Client: How can a binder cover exposed methionine, valine and isoleucine side chains when acidic groups and serines lie right beside them? That is the problem at this site on a carrier domain-containing protein from Pseudomonas.

The target sequence is: MKEQILGIIYNAIENENHSLAQPISLEKGENTALYGVGGVLDSMSLVSIVIDVEQMIEEQLGVKMTLVNDSAMSPKRSPFQSVNTFANYILELNAQVSHGR

The starting minibinder, 90 residues long, is: PSREAFKKLLRRFVKGAARLAVLVARNIKGGKLPERLAKEVEEIKAELRETARKLGIEEKEAERIIDKAARGDLSVRKDAEKVAKRLLSQ

Folding the sequences together gives this model.
């Protein structure tokens, strides 16, 4: 599952690169910095990527997740610091849904 | 800006307006946006204003679209696309 989530995140970043003046390099893979300290995204680009990921998770995994909320958008508490932290956040949320069934 | 850079700015404006509306629509409660999210919304609005300025969109038209997105009105995507289509035909 993590590999599929990583693929979804990479795809969302590639889509956003069509709108970015400075495209995000994926050479560092899951260590790619996104938002907050060390990250290159502004709030608008981050929201665009996260919402695209939400849609792809629903389409490919059949799970409806809301990843964009007031606590997640804070730079100092954000799960979106890197591709890796973003993927782990999704896995944690998915585990909560699966546990509650 | 080059033609490619201009198209990137257009995509950024359309996508940004649409995504702002989604963010607000998903988080508005009782007609009010949670206070913690208000800062993010204002940052996105500022980014949209700057993008619109770089595109040469009239300030009054840009503010109408941005305010509509900030209210969570999902139809704003159509407004933004109409502007983008007009600018590409020039």
């Amino acid at each position: 599952m993590k590999e599929q989530i990583l693929g979804i995140i990479y795809n969302a970043i590639e889509n956003e690169n069509h709108s970015l003046a400075q495209p995000i390099s994926l050479e560092k893979g899951e260590n790619t910095a996104l938002y907050g300290v060390g990250g290159v995204l502004d709030s608008m680009s981050l929201v665009s990527i996260v919402i695209d990921v939400e849609q792809m998770i629903e389409e490919q995994l059949g799970v409806k997740m809301t990843l964009v909320n007031d606590s997640a958008m804070s730079p100092k508490r954000s799960p979106f610091q890197s591709v890796n932290t973003f993927a782990n956040y999704i896995l944690e949320l998915n585990a909560q849904v699966s546990h509650g069934r | 800006p080059s033609r490619e850079a201009f198209k990137k700015l257009l995509r950024r404006f359309v996508k940004g307006a649409a995504r702002l509306a989604v963010l607000v629509a998903r988080n508005i409660k009782g007609g009010k946006l949670p206070e913690r999210l208000a800062k993010e919304v204002e940052e996105i609005k500022a980014e949209l204003r700057e993008t619109a300025r770089k595109l040469g969109i009239e300030e009054k038209e840009a503010e109408r679209i941005i305010d509509k997105a900030a209210r969570g009105d999902l139809s704003v995507r159509k407004d933004a696309e109409k502007v983008a289509k007009r600018l590409l035909s020039q």

Consultant: It needs both nonpolar packing and polar partners. Binder helix 1 offers basic side chains to the target's E16, D42, D52 and E54, while helix 2 lies against target S43, M44, V47 and the loop and helix around D70. All structures and binding changes here are computed predictions, with nothing measured. Each step is compared with the best design so far, called the reference.

Client: What does R12Y/I44Y/E47H do to the starting design?

Consultant: It is predicted to be strongly deleterious. In the reference, binder R12 on helix 1 forms a salt bridge with target D42, hydrogen-bonds to S45 and rests against M44. Binder I44 and E47, on helix 2, also touch that methionine. The variant cannot be placed reliably, so its contacts are unknown. The new rings may crowd this patch, but no single edit can be blamed.

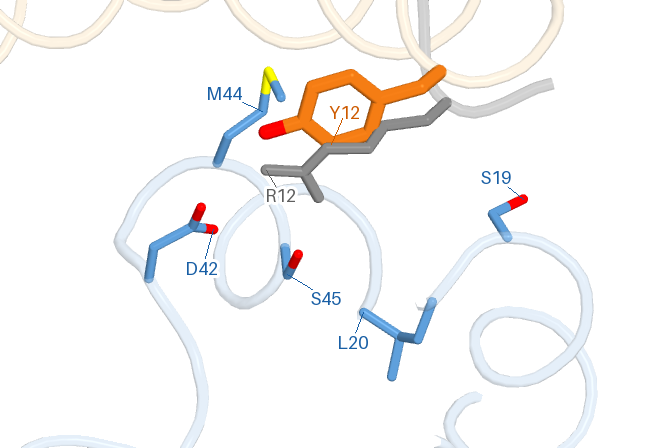
R12Y is shown with the old side chain in gray, the new one in orange, and target S19, L20, D42, M44 and S45 in blue. Only one of the repeated predictions is pictured each time, with dashes for its possible hydrogen bonds; the text counts only contacts that most of the models share.

Client: What about L37I, on helix 2?

Consultant: This edit is predicted to be strongly beneficial, and it enters the reference. Leucine lies against target N69, D70 and M73, whereas isoleucine meets V68 and N69. The neighbouring binder R36 gains a salt bridge to target D70 and contact with M73. Moving the branch closer to the backbone may suit the shape of this loop and let the arginine settle beside it.

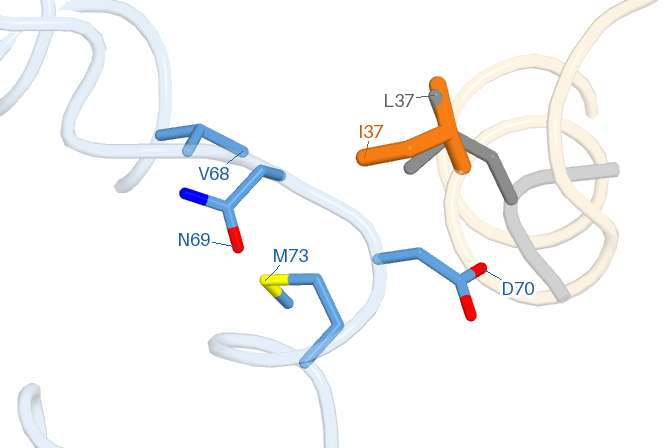
L37I is shown beside target V68, N69, D70 and M73.

Client: And E43D, further along that helix?

Consultant: The prediction is neutral, so the reference keeps E43. Glutamate hydrogen-bonds to target S43, which the shorter aspartate hardly reaches. Elsewhere, binder K8 picks up contact with target S19. The hydrogen bond appears to contribute little.

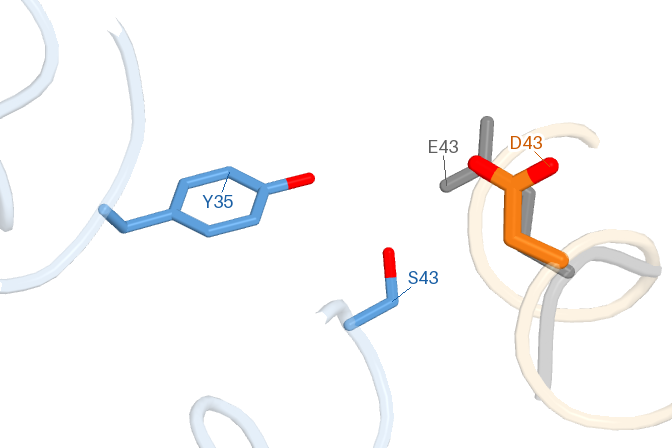
E43D appears with target Y35 and S43.

Client: How does K8Y/R12K/K15Y fare on helix 1?

Consultant: The combination is predicted to be strongly deleterious. In the reference, binder K8 hydrogen-bonds to the backbone of target L20, binder R12 pairs with target D42, and binder K15 pairs with target E16 and D52. No dependable arrangement emerges for the variant. Removing positive charge opposite an acidic surface is a plausible cause, though the edits cannot be separated.

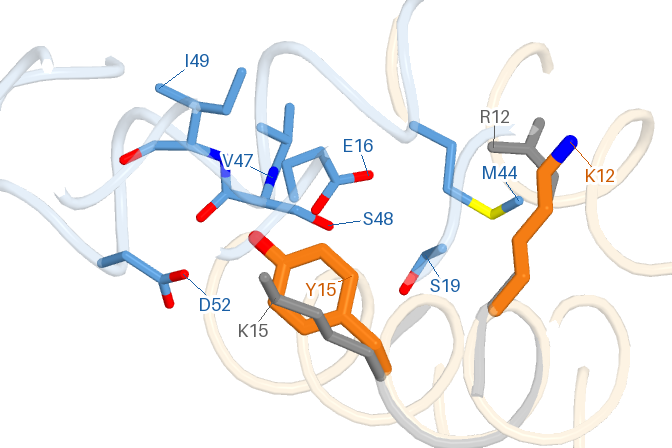
K15Y and R12K are overlaid on the earlier design's pose, near target E16, S19, M44, S48 and D52.

Client: What happens with R19A, also on helix 1?

Consultant: It is predicted to be beneficial and joins L37I in the reference. Arginine contacts target S48 and I51 and forms a salt bridge with D52. Alanine gives up that bridge and sits against target V47 and S48, while binder K8 and R11 gain contact with target S19. A small side chain may let the helices fit together better, which could be worth more than an ion pair.

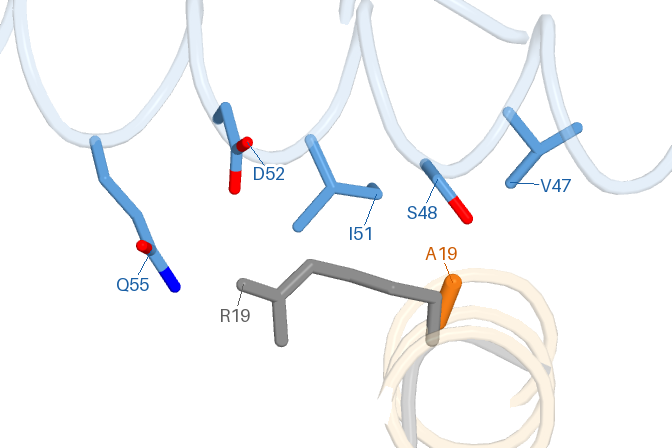
R19A is drawn with target V47, S48, I51, D52 and Q55.

Client: How about E35P, at the start of helix 2?

Consultant: That step is predicted to be neutral and is not carried forward. Glutamate and proline both only graze target D70. Proline is often tolerated in a helix's first turn, and there is little contact to lose here.

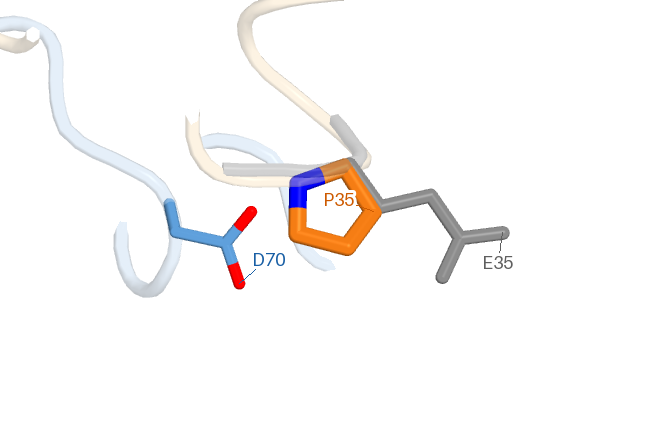
E35P is shown near target D70.

Client: What does E43L do?

Consultant: Binding is predicted to be essentially unchanged, and the reference stands. Leucine replaces the hydrogen bond to target S43 with simple packing, and binder K8 loses its contact with target S19. As with aspartate, this suggests that the position does not need the hydrogen bond.

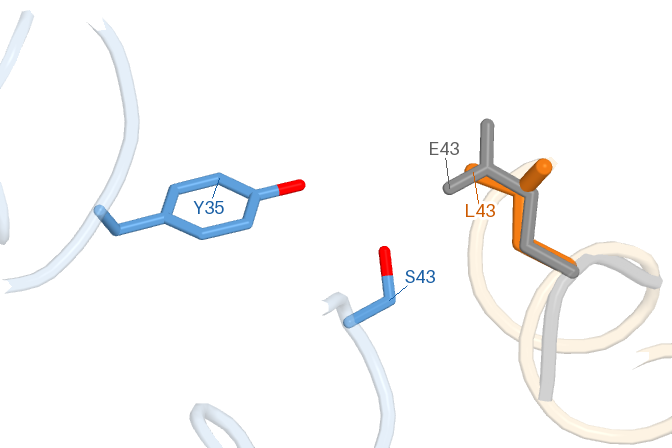
E43L appears beside target Y35 and S43.

Client: And R12Y on its own?

Consultant: Alone, it is predicted to be strongly deleterious. Tyrosine still touches target M44 and hydrogen-bonds to D42, but the salt bridge and the bond to S45 disappear. Binder K8, R11 and K15 also lose packing against target S19, H18 and S48, respectively. A neutral hydroxyl seems a poor substitute for arginine's charged group and its several hydrogen-bond donors.

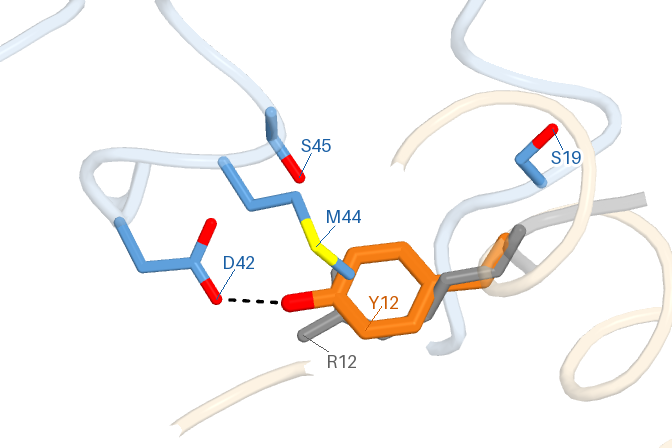
R12Y is drawn among target S19, D42, M44 and S45.

Client: What follows from E47P, within helix 2?

Consultant: A deleterious effect is predicted. Glutamate contacts target D42 and M44 and hydrogen-bonds to the M44 backbone, while proline keeps only the M44 packing. Binder E40 and E43 gain salt bridges to target R77, but binder R36 loses its bridge to target D70, and binder R11 and A19 lose contact with target S19 and V47. Proline may distort the helix and so shift distant contacts.

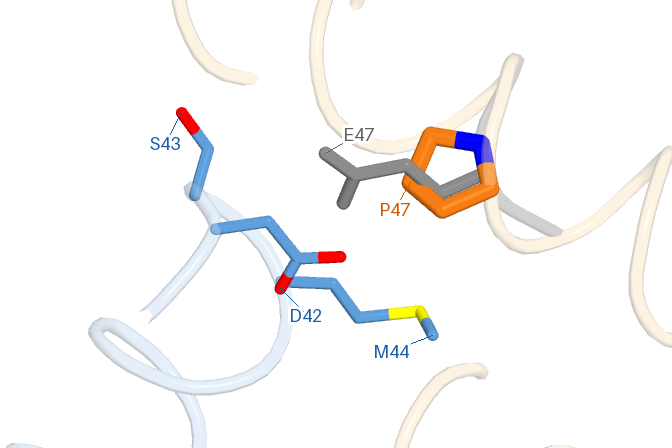
E47P is shown with target D42, S43 and M44.

Client: What about I37D?

Consultant: It is predicted to be strongly deleterious. In the current reference, isoleucine nestles against target V68, N69 and D70. Aspartate makes no lasting contact, and the binder sits differently on the target. A carboxylate is probably ill suited to a spot between a valine and another acid.

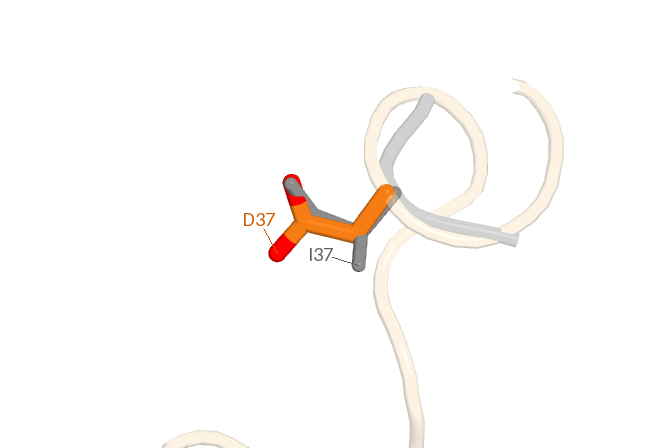
I37D is shown with the old binder overlaid on the new pose, and no target residue near enough to draw.

Client: How does R12V compare with the reference?

Consultant: Valine is predicted to be strongly deleterious here. It touches target S19 in place of arginine's partners D42, M44 and S45. Binder R11 also loses packing with target H18 and S19, as does binder A19 with target V47. Valine apparently lacks both the reach and the polarity this position needs.

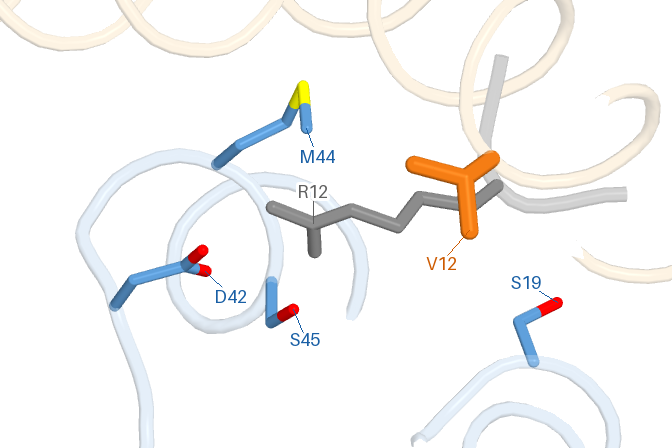
R12V appears with target S19, D42, M44 and S45.

Client: And A19H/E43W/E47Y, spanning both helices?

Consultant: Together these are predicted to be strongly deleterious. In the reference, binder A19 fits against target V47 and S48, while binder E43 and E47 hydrogen-bond to target S43 and the M44 backbone. The variant's placement is too uncertain to read contacts from. The added bulk may obstruct the fit, but which edit matters is unresolved.

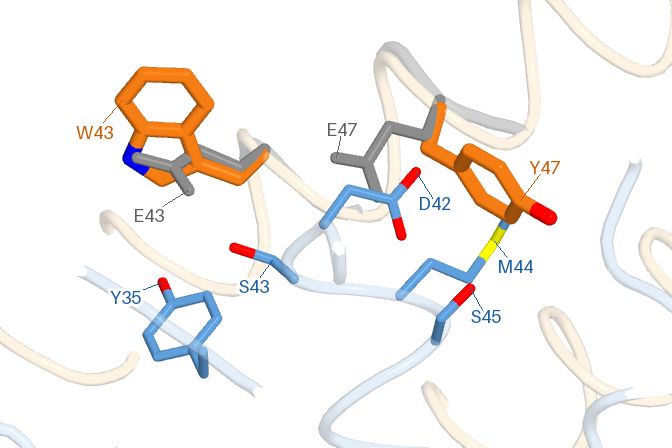
E47Y and E43W are overlaid on the earlier design's pose, beside target Y35, D42, S43, M44 and S45.

Client: What does E47S do?

Consultant: It is predicted to be neutral, so E47 stays. Serine keeps the contact with target M44, loses the backbone hydrogen bond, and removes a negative charge close to target D42. Those changes may cancel, or each may be minor. This also suggests that proline's cost comes from its effect on the helix more than from losing glutamate.

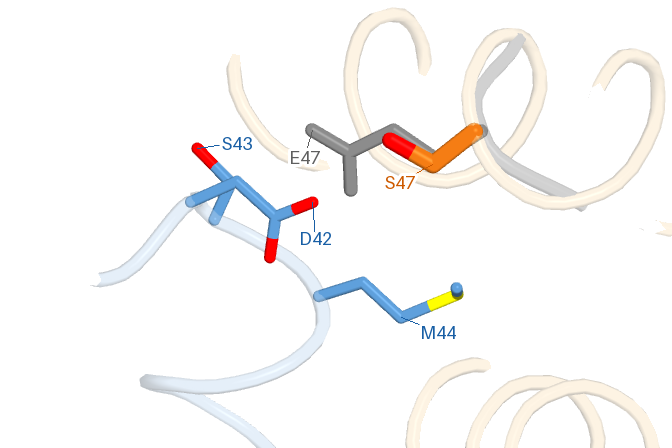
E47S is drawn beside target D42, S43 and M44.

Client: What is the outcome of R11Y/R12V/E47K?

Consultant: The set is predicted to be strongly deleterious. Binder K47 turns the like-charge pairing with target D42 into a salt bridge and still touches M44. However, binder Y11 only brushes target S19, without arginine's packing and backbone hydrogen bond at H18, and binder V12 again reaches just target S19. R12V is very costly alone and could account for the result, so the value of the other edits remains unknown.

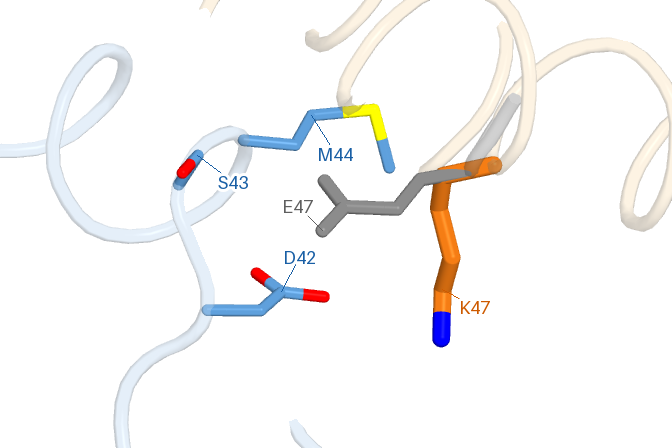
E47K is shown with target D42, S43 and M44.

Client: How about I37M?

Consultant: Methionine is predicted to be deleterious. It retains isoleucine's contacts with target V68, N69 and D70, and adds packing with M73 and a hydrogen bond from its own backbone to D70. The contacts do not explain the loss. One possibility is that this spot prefers a compact, beta-branched side chain to a flexible one.

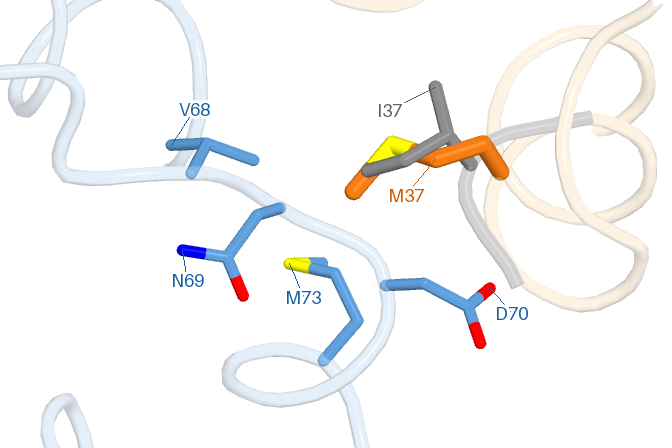
I37M appears among target V68, N69, D70 and M73.

Client: And R12D?

Consultant: Reversing the charge is predicted to be strongly deleterious. Arginine's contacts with target D42, M44 and S45 vanish, and aspartate lies near the similarly charged target E16. Binder K15 also loses contact with target S48. Repulsion probably compounds the loss of the arginine.

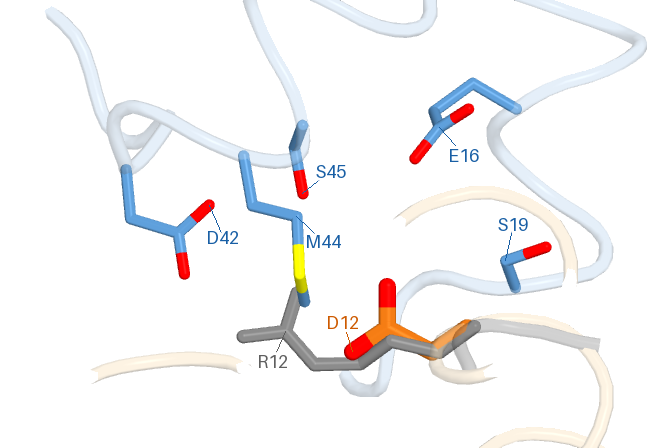
R12D is drawn with target E16, S19, D42, M44 and S45.

Client: What does R26K/E35P/E40L do?

Consultant: This step is predicted to be beneficial and becomes the reference. On helix 1, lysine keeps arginine's salt bridge to target E54, and trades contact with T66 for packing against E54 and a hydrogen bond to the M65 backbone. On helix 2, leucine gives up glutamate's hydrogen bond to target S43 and lies against S43 and V47, as well as M73 as before. Binder P35 still only grazes target D70. Elsewhere, binder E47 gains contact with target S43, and binder K8 loses target S19.

Leucine plausibly suits the nonpolar patch better than an acid does. E35P is neutral alone, but neither of the other edits is isolated, so the credit belongs to the combination.

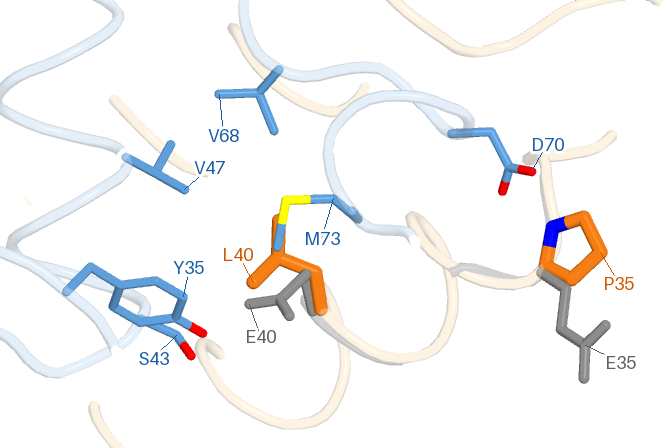
E40L and E35P are shown with target Y35, S43, V47, V68, D70 and M73.

Client: Which design ranks best overall?

Consultant: The one carrying R19A/R26K/E35P/L37I/E40L. It is predicted to bind far better than the start, and its interface is modelled with confidence.

Its sequence is: PSREAFKKLLRRFVKGAAALAVLVAKNIKGGKLPPRIAKLVEEIKAELRETARKLGIEEKEAERIIDKAARGDLSVRKDAEKVAKRLLSQ

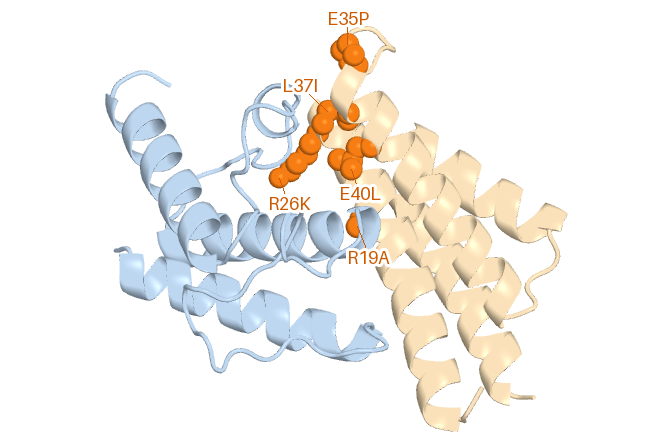
The whole final complex is shown with the target in pale blue, the binder in pale orange, and side chains that differ from the start as orange spheres.

Client: So what does this target want from a binder?

Consultant: The predictions favor arginine at binder position 12, where it joins target D42, M44 and S45. They favor isoleucine at binder 37, against target V68 to D70, over leucine, methionine or aspartate. At binder 19, facing target V47 and S48, they prefer a small alanine to arginine.

Around these, the best model pairs binder K15, K26 and R36 with the target's acids, and covers target M44, V47, I51 and M73 with binder V22, L23, L40, I44 and L48, although none of these is tested alone. Binder position 35 tolerates proline, 43 accepts aspartate or leucine, and 47 accepts serine.

The predictions disfavor tyrosine, valine or aspartate at binder 12, an acid at 37, proline at 47, and the combinations that put several aromatic rings into the interface. Overall, they favor compact nonpolar side chains over the target's nonpolar patch, with long basic ones reaching the acids around it.